The target is a competence protein from Domibacillus: MNKQPGNAINEYVINENTLFLEPVRYGEYTKVYEKNSEPVMIKKTPLKIIRHSCIRHLSTYDGRREASAKVLGINRKVPINVDHLKGTYLFPTISHLKPDCVWITLSHLKYLEKVDKKQTKITFMDGQWIVIPVSPLAVHNQIMMTKELYERGNAETPSIRTEKVARAQYVVGVKENVISFFYPQNRE

The starting design is a 91-residue minibinder: MVIELKGEITVKELIEEVEKMPGIPPMMRGFIRKFLKEVSEKIPPDDIVEVRLMVFKIGGHDIVSFVVRNEGYILRLAAFDDEYAISIKKL

Computed backbone of the complex, before any changes:
């Protein structure tokens, strides 16, 4: 990639292949990981990349964050829809205001693994992975919040007054896509 | 293995249905009972709530996500192995 000084030609727009945004050098740069590709180094914070990407989809980050926060009933670590048409939803691993906040795309997740009480390994569908200094409980919570946001944003209606029977079927040690694990009929 | 309860149900019925669900690890039942006590303190037994309970095991870990909401509250339980967190948001 050829770089030109002083211009927006080095901007990155989050897309359907974006797996996660890893801040480096205290957020001065973002290492952007894409499906089956080498990471790209962007001279912007992860949040600046997200703000830019929201504008490219004709909305502001702040407006989208506010809506998500209200829908989910939370005020910290708020997941966000960046591209509704492509179903691109990301969640922050910690407060979005922190320079070491990693942002992760929900749709590419395969599974998570406990490293210890304070660290989680996250593996993506293409085999790429990251270890973050966030507890497995906290990561699980972020995944479920983001999944809830996705479901509500796609106008999926909860079943009207139904009882759900426990379904015992996923082989012991199943490590498939977290999203497909909850919704086996997700489009592929 | 995944166990799921999703839909609209009264708080009283929710408690009864969750107690009947098989396959929930004993530690998770403890977290769920504590959570349902919080739900009962905030929402009357005959009021209808929107619920999503998921209990599953992935990578050798026991995991729970339980959301209960109505017009006045969003209550959540998240659990991973021996750790849990409960949050209550008054709307």
């Amino acid at each position: 990639m050829n770089k030109q000084p002083g211009n927006a030609i080095n901007e990155y727009v989050i897309n359907e292949n974006t797996l996660f945004l890893e801040p480096v050098r205290y957020g001065e740069y973002t290492k952007v990981y894409e499906k089956n590709s080498e990471p790209v180094m962007i001279k912007k914070t992860p949040l600046k990349i997200i703000r830019h990407s929201c504008i490219r989809h004709l909305s502001t980050y702040d407006g989208r964050r506010e809506a998500s926060a209200k829908v989910l009933g939370i005020n910290r670590k708020v997941p966000i829809n960046v591209d509704h048409l492509k179903g691109t939803y990301l969640f922050p691993t910690i407060s979005h205001l922190k320079p070491d906040c990693v942002w992760i795309t929900l749709s590419h997740l395969k599974y998570l693994e406990k490293v210890d009480k304070k660290q989680t390994k996250i593996t993506f569908m293409d085999g790429q992975w990251i270890v973050i200094p966030v507890s497995p409980l906290a990561v699980h919570n972020q995944i479920m919040m983001t999944k809830e946001l996705y479901e509500r944003g796609n106008a999926e209606t909860p079943s009207i007054r139904t009882e759900k029977v426990a379904r015992a079927q996923y082989v012991v040690g199943v490590k498939e896509n977290v999203i497909s694990f909850f919704y086996p009929q997700n489009r592929e | 293995m995944v166990i799921e309860l999703k839909g609209e149900i009264t708080v009283k019925e929710l408690i009864e249905e969750v107690e009947k669900m098989p396959g929930i690890p004993p530690m998770m039942r403890g977290f769920i009972r504590k959570f349902l006590k919080e739900v009962s303190e905030k929402i009357p037994p005959d009021d209808i709530v929107e619920v999503r309970l998921m209990v599953f095991k992935i990578g050798g870990h026991d995991i729970v996500s339980f959301v209960v909401r109505n017009e006045g509250y969003i209550l959540r339980l998240a659990a991973f192995d021996d750790e849990y967190a409960i949050s209550i948001k008054k709307l």

The binder lays a β-sheet across a largely helical site. Its Phe80 rests on target Lys114, Pro136 and Leu137, and its central strands cover target His140, Asn141, Met144 and Met145. Binder Glu50, Arg52, Arg69 and Arg76 form salt bridges with a charged patch comprising target Glu148, Glu151 and Arg152. All structures and all effects on binding described here are computed, not measured.

## Design 1: Positions 50 and 69

Judged against the running best, initially the starting design, alanine in place of Glu50 with tyrosine in place of Arg69 confers greatly diminished predicted binding. Ala50 cannot form the salt bridge to target Arg152. Tyr69 still lies against that arginine but gives up a salt bridge to target Glu148 and a hydrogen bond to the backbone of target Val71. The binder shifts, and new backbone bonds along its first strand apparently fail to compensate.

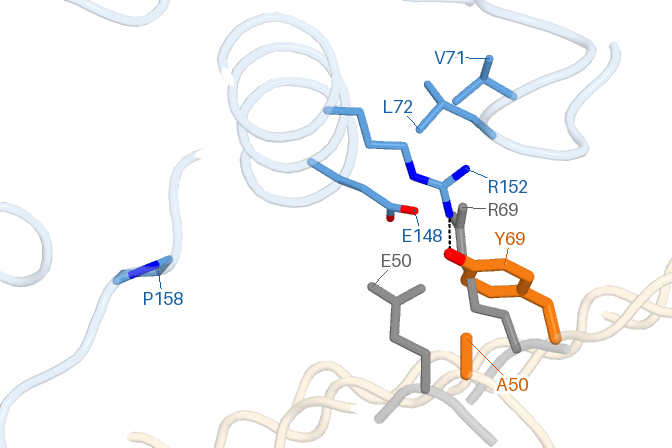
Tyrosine in place of Arg69 and alanine in place of Glu50, with old side chains gray, new ones orange, and target residues, including Val71, Glu148 and Arg152, blue. In every panel, a dashed line is a polar contact in that particular model; the text goes by what most predictions agree on, which may be fewer bonds.

## Design 2: Positions 59 and 80

Taken together, methionine in place of Gly59 and tyrosine in place of Phe80 appear to favor binding in the model. Methionine gives a binder loop a side chain that reaches target Tyr111, while Tyr80 keeps the packing against target Pro136 and Leu137. The binder repositions, bringing its Met1, Val2 and Ile58 onto the target. Added nonpolar contact may explain the gain, though neither replacement can be credited alone. Both are carried forward.

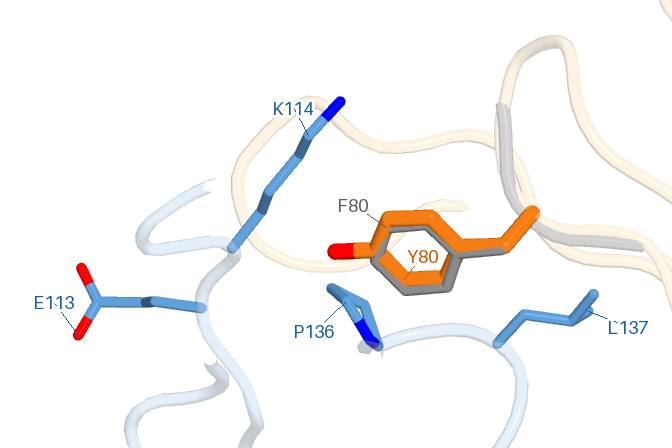
Tyrosine in place of Phe80 near target Lys114, Pro136 and Leu137, with the old binder superposed on the new pose.

## Design 3: Position 17

By the model's reckoning, the variant with lysine in place of Glu17 is a weaker binder than the running best. This helix residue still touches target Tyr170 but no longer hydrogen-bonds to it, perhaps because lysine's side chain cannot act as an acceptor. The pose also moves, undoing the packing of binder Met1, Val2 and Ile58.

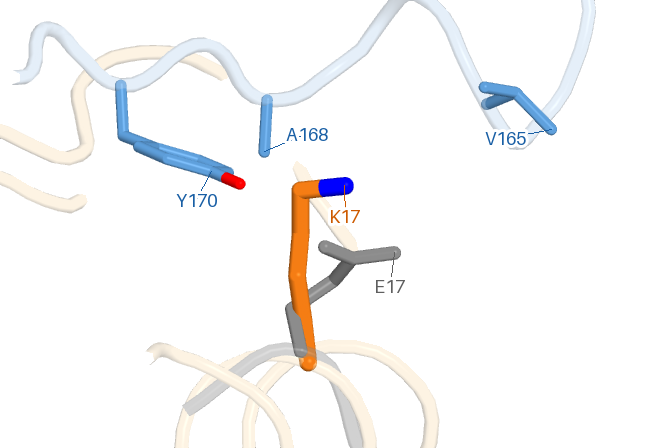
Lysine in place of Glu17 near target Ala168 and Tyr170, with the old binder superposed on the new pose.

## Design 4: Positions 4 and 83

It seems that arginine in place of Glu4 and glutamine in place of Glu83 are together very unfavorable to predicted binding. In the first strand, position 4 switches its backbone partner from target Gly173 to Val171, and binder Met1 and Val2 lose their packing. Position 83 only grazes the target either way. Altered strand pairing is a plausible cause, although both replacements also make the binder more positive.

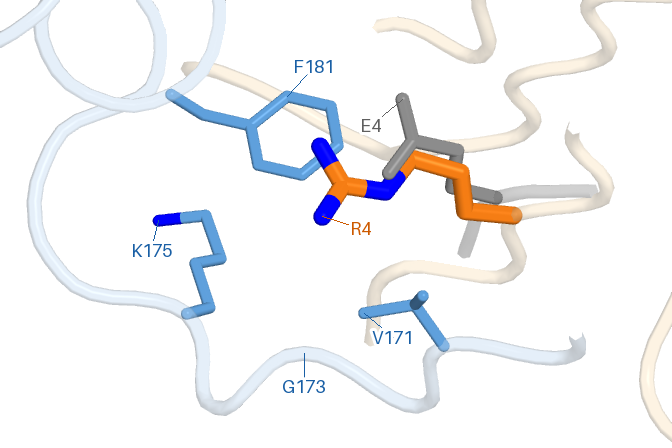
Arginine in place of Glu4, with target Val171, Gly173 and Lys175.

## Design 5: Position 58

With valine in place of Ile58, the complex is predicted to hold about as tightly as that of the running best. The shorter second-strand side chain keeps contact with target Val178 but loses Tyr111 and Phe182. New packing of binder Met21 and Pro22 against target Tyr170 may offset this. Isoleucine is retained.

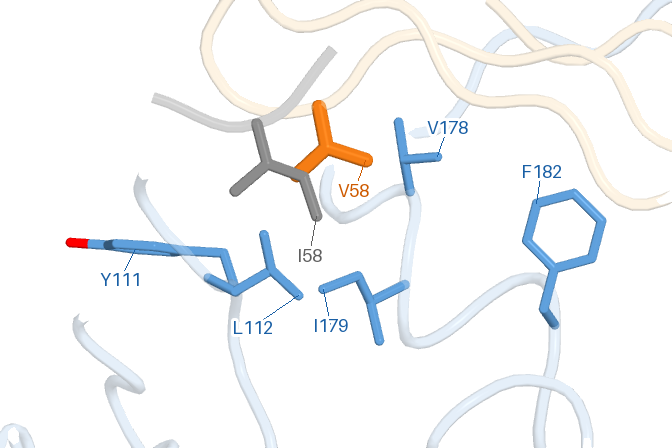
Valine in place of Ile58, with target Tyr111, Val178 and Phe182.

## Design 6: Position 61

As far as predicted binding goes, glutamine in place of His61 is beneficial. The histidine, in the third strand, only brushes target Lys114, and glutamine makes no lasting contact. The benefit may be indirect, since binder Asp81 now forms a salt bridge with that lysine. Gln61 joins the running best.

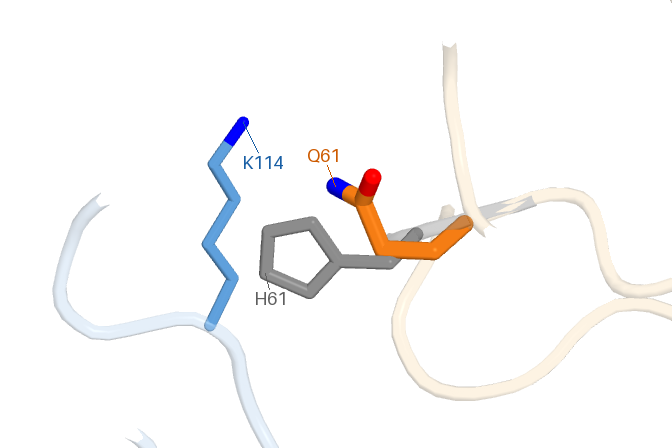
Glutamine in place of His61, with target Lys114.

## Design 7: Position 79

Judged against the running best, leucine in place of Ala79 confers diminished binding in the model. Both residues make only glancing contact with target Leu137 and His140 from the fourth strand, and binder Tyr80 even gains packing against that histidine. The contacts do not explain the decline.

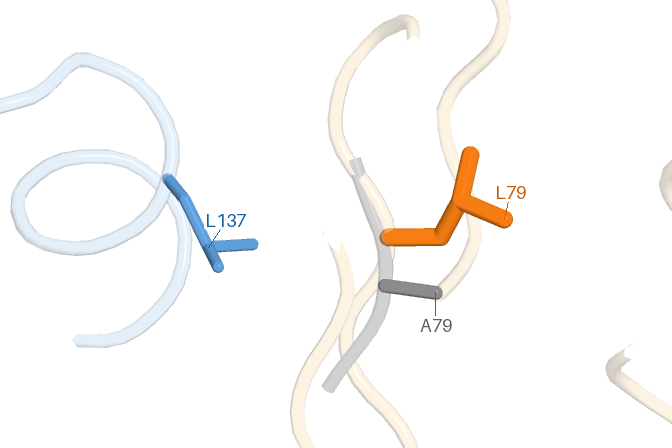
Leucine in place of Ala79, with target Leu137.

## Design 8: Positions 1 and 69

Taken as a pair, tyrosine in place of Met1 and alanine in place of Arg69 appear to disfavor predicted binding strongly. The binder's first residue loses its packing against target Val174 and its backbone bond to Glu176. Ala69 keeps none of arginine's links to target Val71, Glu148 and Arg152. As in design 1, a large decline accompanies the loss of Arg69, but the other replacement may contribute.

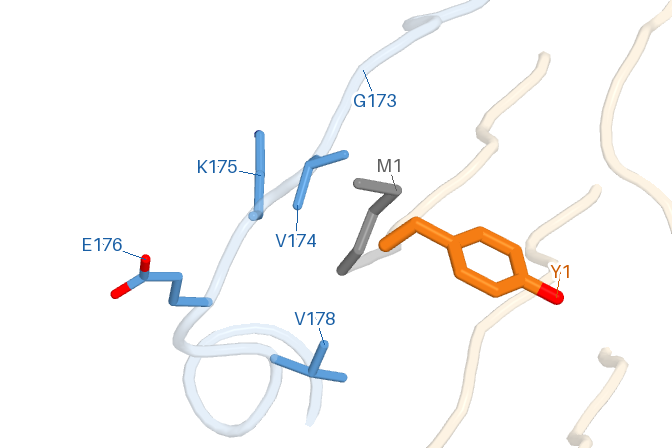
Tyrosine in place of Met1, with target Gly173, Val174, Lys175 and Glu176.

## Design 9: Positions 56 and 76

By the model's reckoning, the variant with isoleucine in place of Phe56 and methionine in place of Arg76 is about as good a binder as the running best. In the second strand, Ile56 loses the ring's contacts with target Met144, Val178 and Phe182. In the fourth, Met76 nestles against target Met144 and Met145 but forfeits polar bonds to Leu72 and Glu148. The binder shifts, and its Arg52 and Lys6 form new salt bridges to target Glu148 and Glu151, respectively, possibly balancing the losses. Neither replacement is kept.

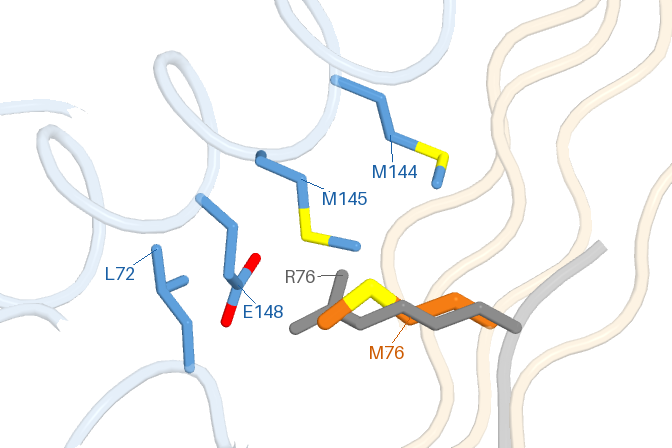
Methionine in place of Arg76, with target Leu72, Met144, Met145 and Glu148.

## Design 10: Positions 76 and 81

It seems that proline in place of Arg76 and serine in place of Asp81 are highly unfavorable to computed binding. The binder cannot be placed reliably, so its new contacts are unknown. The replacements remove side chains that paired with target Glu148 and Lys114. Proline, lacking a backbone amide hydrogen, may also disrupt the fourth strand.

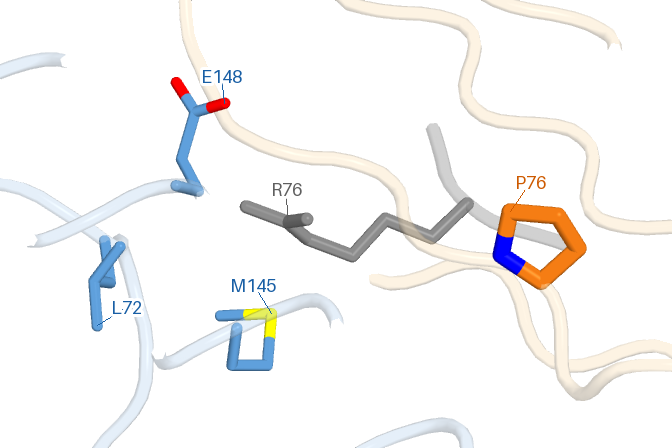
Proline in place of Arg76, with target Leu72, Met145 and Glu148.

## Design 11: Positions 9 and 80

With leucine in place of Ile9 and phenylalanine in place of Tyr80, the modelled complex holds less tightly than that of the running best. Position 9, in the first strand, has little target contact to lose. As the pose shifts, the ring at 80 stays on target Pro136 and Leu137 but exchanges Leu112 and Lys114 for His140. Tyrosine's hydroxyl may help position the ring, although its effect is not isolated.

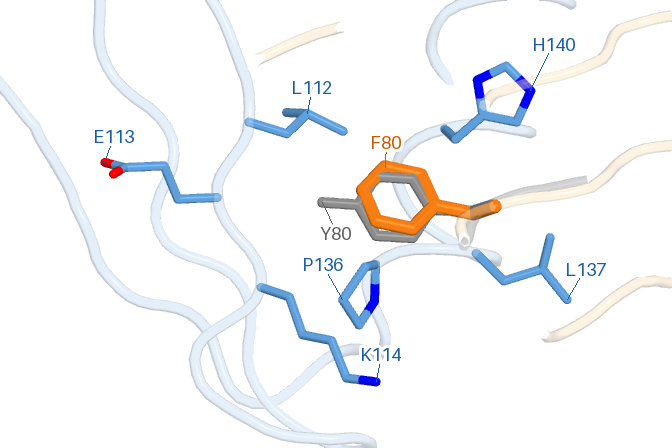
Phenylalanine in place of Tyr80, with target Leu112, Lys114, Pro136, Leu137 and His140.

## Design 12: Position 64

As far as predicted binding goes, tyrosine in place of Val64 is severely detrimental. This third-strand residue hydrogen-bonds to target His140 through its backbone, and the bond survives. However, binder Met59 and Tyr80 lose contact with target Glu113 and Leu112, respectively. The bulky ring may disturb the binder's own packing.

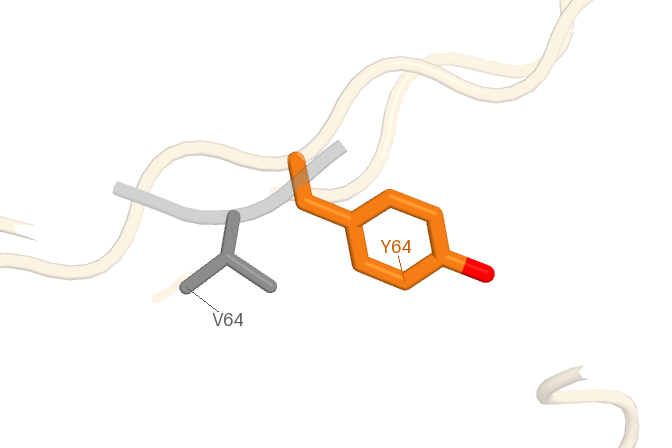
Tyrosine in place of Val64, with no target residue near enough to show.

## Design 13: Positions 58 and 63

Judged against the running best, glutamine in place of Ile58 with tyrosine in place of Ile63 confers improved predicted binding. Position 58 leaves target Val178 to lie against Tyr111 and hydrogen-bond to the backbone of Lys110, a bond isoleucine's side chain cannot make. Tyr63 maintains contact with target His140, which binder Phe56 now also touches. These gains may outweigh the loss of binder Asp81's salt bridge. Both replacements are carried forward.

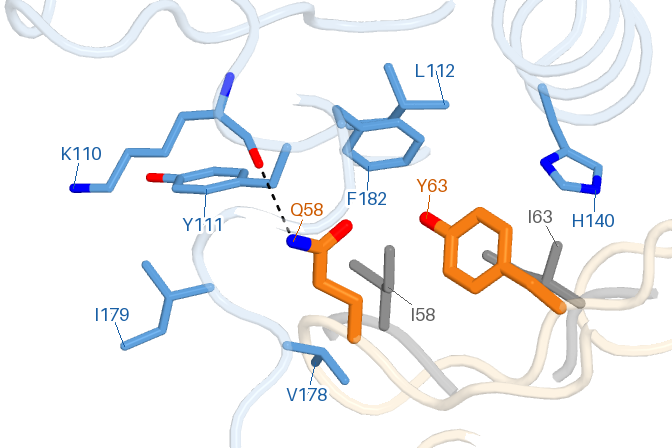
Glutamine in place of Ile58 and tyrosine in place of Ile63, with target Lys110, Tyr111, His140 and Val178.

## Design 14: Position 64 again

Taken on its own in the new running best, tyrosine in place of Val64 appears to disfavor modelled binding strongly. The backbone bond to target His140 again persists, but binder Gln58 and Met59 lose their hold on the target's Lys110–Tyr111 segment. Salt bridges gained by binder Asp81 and Asp82 do not rescue it. The same result in two backgrounds suggests that tyrosine fits poorly here.

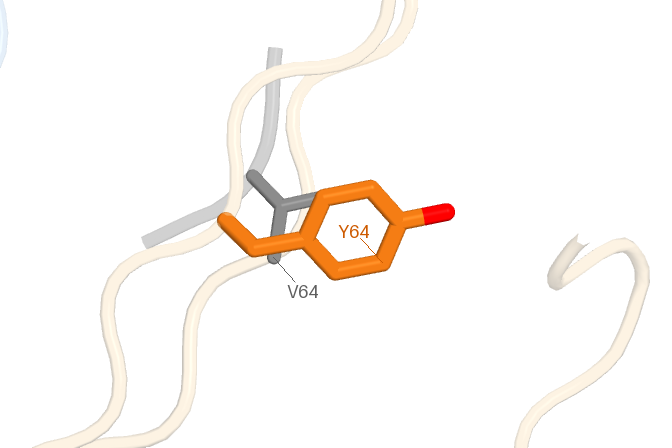
Tyrosine in place of Val64, with no target residue within drawing range.

## Design 15: Positions 69 and 79

By the model's reckoning, the variant with serine in place of Arg69 and tyrosine in place of Ala79 is a much weaker binder than the running best. Short, uncharged serine loses the bonds to target Val71 and Glu148 and scarcely reaches Arg152. Tyr79 adds bulk without adding contact. Either could be costly, given that leucine alone at 79 is also unfavorable.

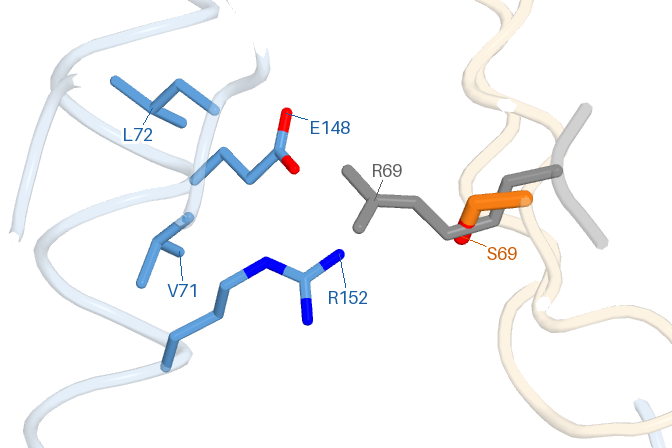
Serine in place of Arg69, with target Val71, Glu148 and Arg152.

## Design 16: Position 6

It seems that arginine in place of Lys6 is largely inconsequential for predicted binding. This first-strand position keeps its positive charge and gains a backbone hydrogen bond to target Gln169, while binder Met54 loses contact with target Phe181. The changes may roughly cancel, and lysine is retained.

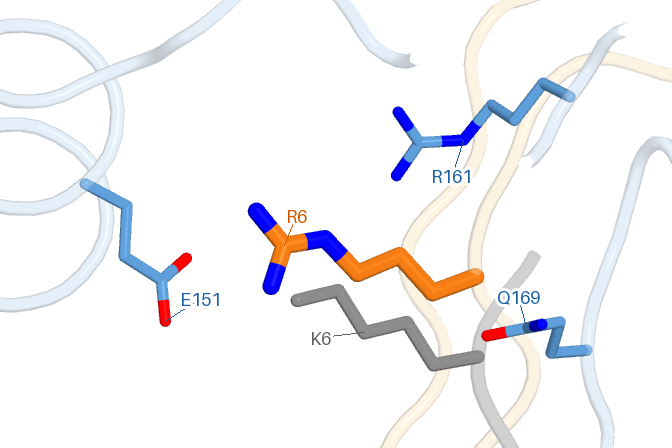
Arginine in place of Lys6, with target Glu151, Arg161 and Gln169.

## What the target wants

Design 13 is the best overall, with far better predicted binding than the start. It carries Gln58, Met59, Gln61, Tyr63 and Tyr80: MVIELKGEITVKELIEEVEKMPGIPPMMRGFIRKFLKEVSEKIPPDDIVEVRLMVFKQMGQDYVSFVVRNEGYILRLAAYDDEYAISIKKL

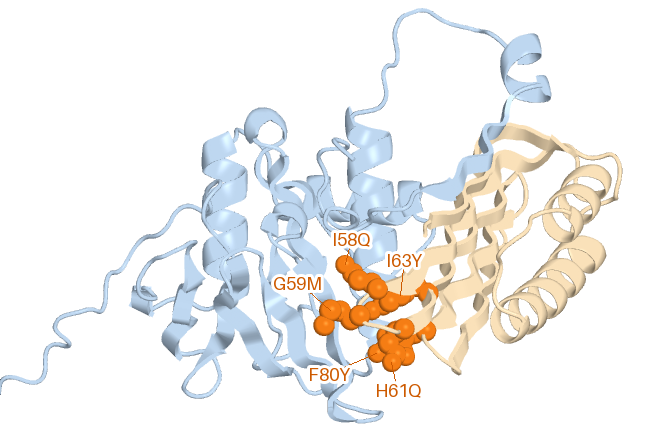
The final complex, with the target pale blue, the binder pale orange and side chains that differ from the start as orange spheres.

The predictions favor a sheet that meets the target's charged patch with complementary charges: binder Glu50 opposite Arg152, Arg52 opposite Glu151, and Arg69 reaching both Glu148 and the Val71 backbone. Every design lacking Arg69 fares far worse, although each carries a second replacement. Position 76 appears to accept a long side chain, arginine or methionine, against target Met145.

Elsewhere, the favored binder has tyrosine at 80 over target Pro136 and Leu137, tyrosine at 63 beside target His140, and a hydrogen-bonding glutamine at 58 with a nonpolar methionine at 59 against target Tyr111. These preferences come from paired replacements; only glutamine at 61 improves predicted binding by itself.

The predictions argue against tyrosine at 64, larger side chains at 79 and lysine at 17, and, less directly, against proline at 76 and charge reversal at 4. Positions 64 and 79 suggest that a side chain can be too bulky even where it hardly meets the target.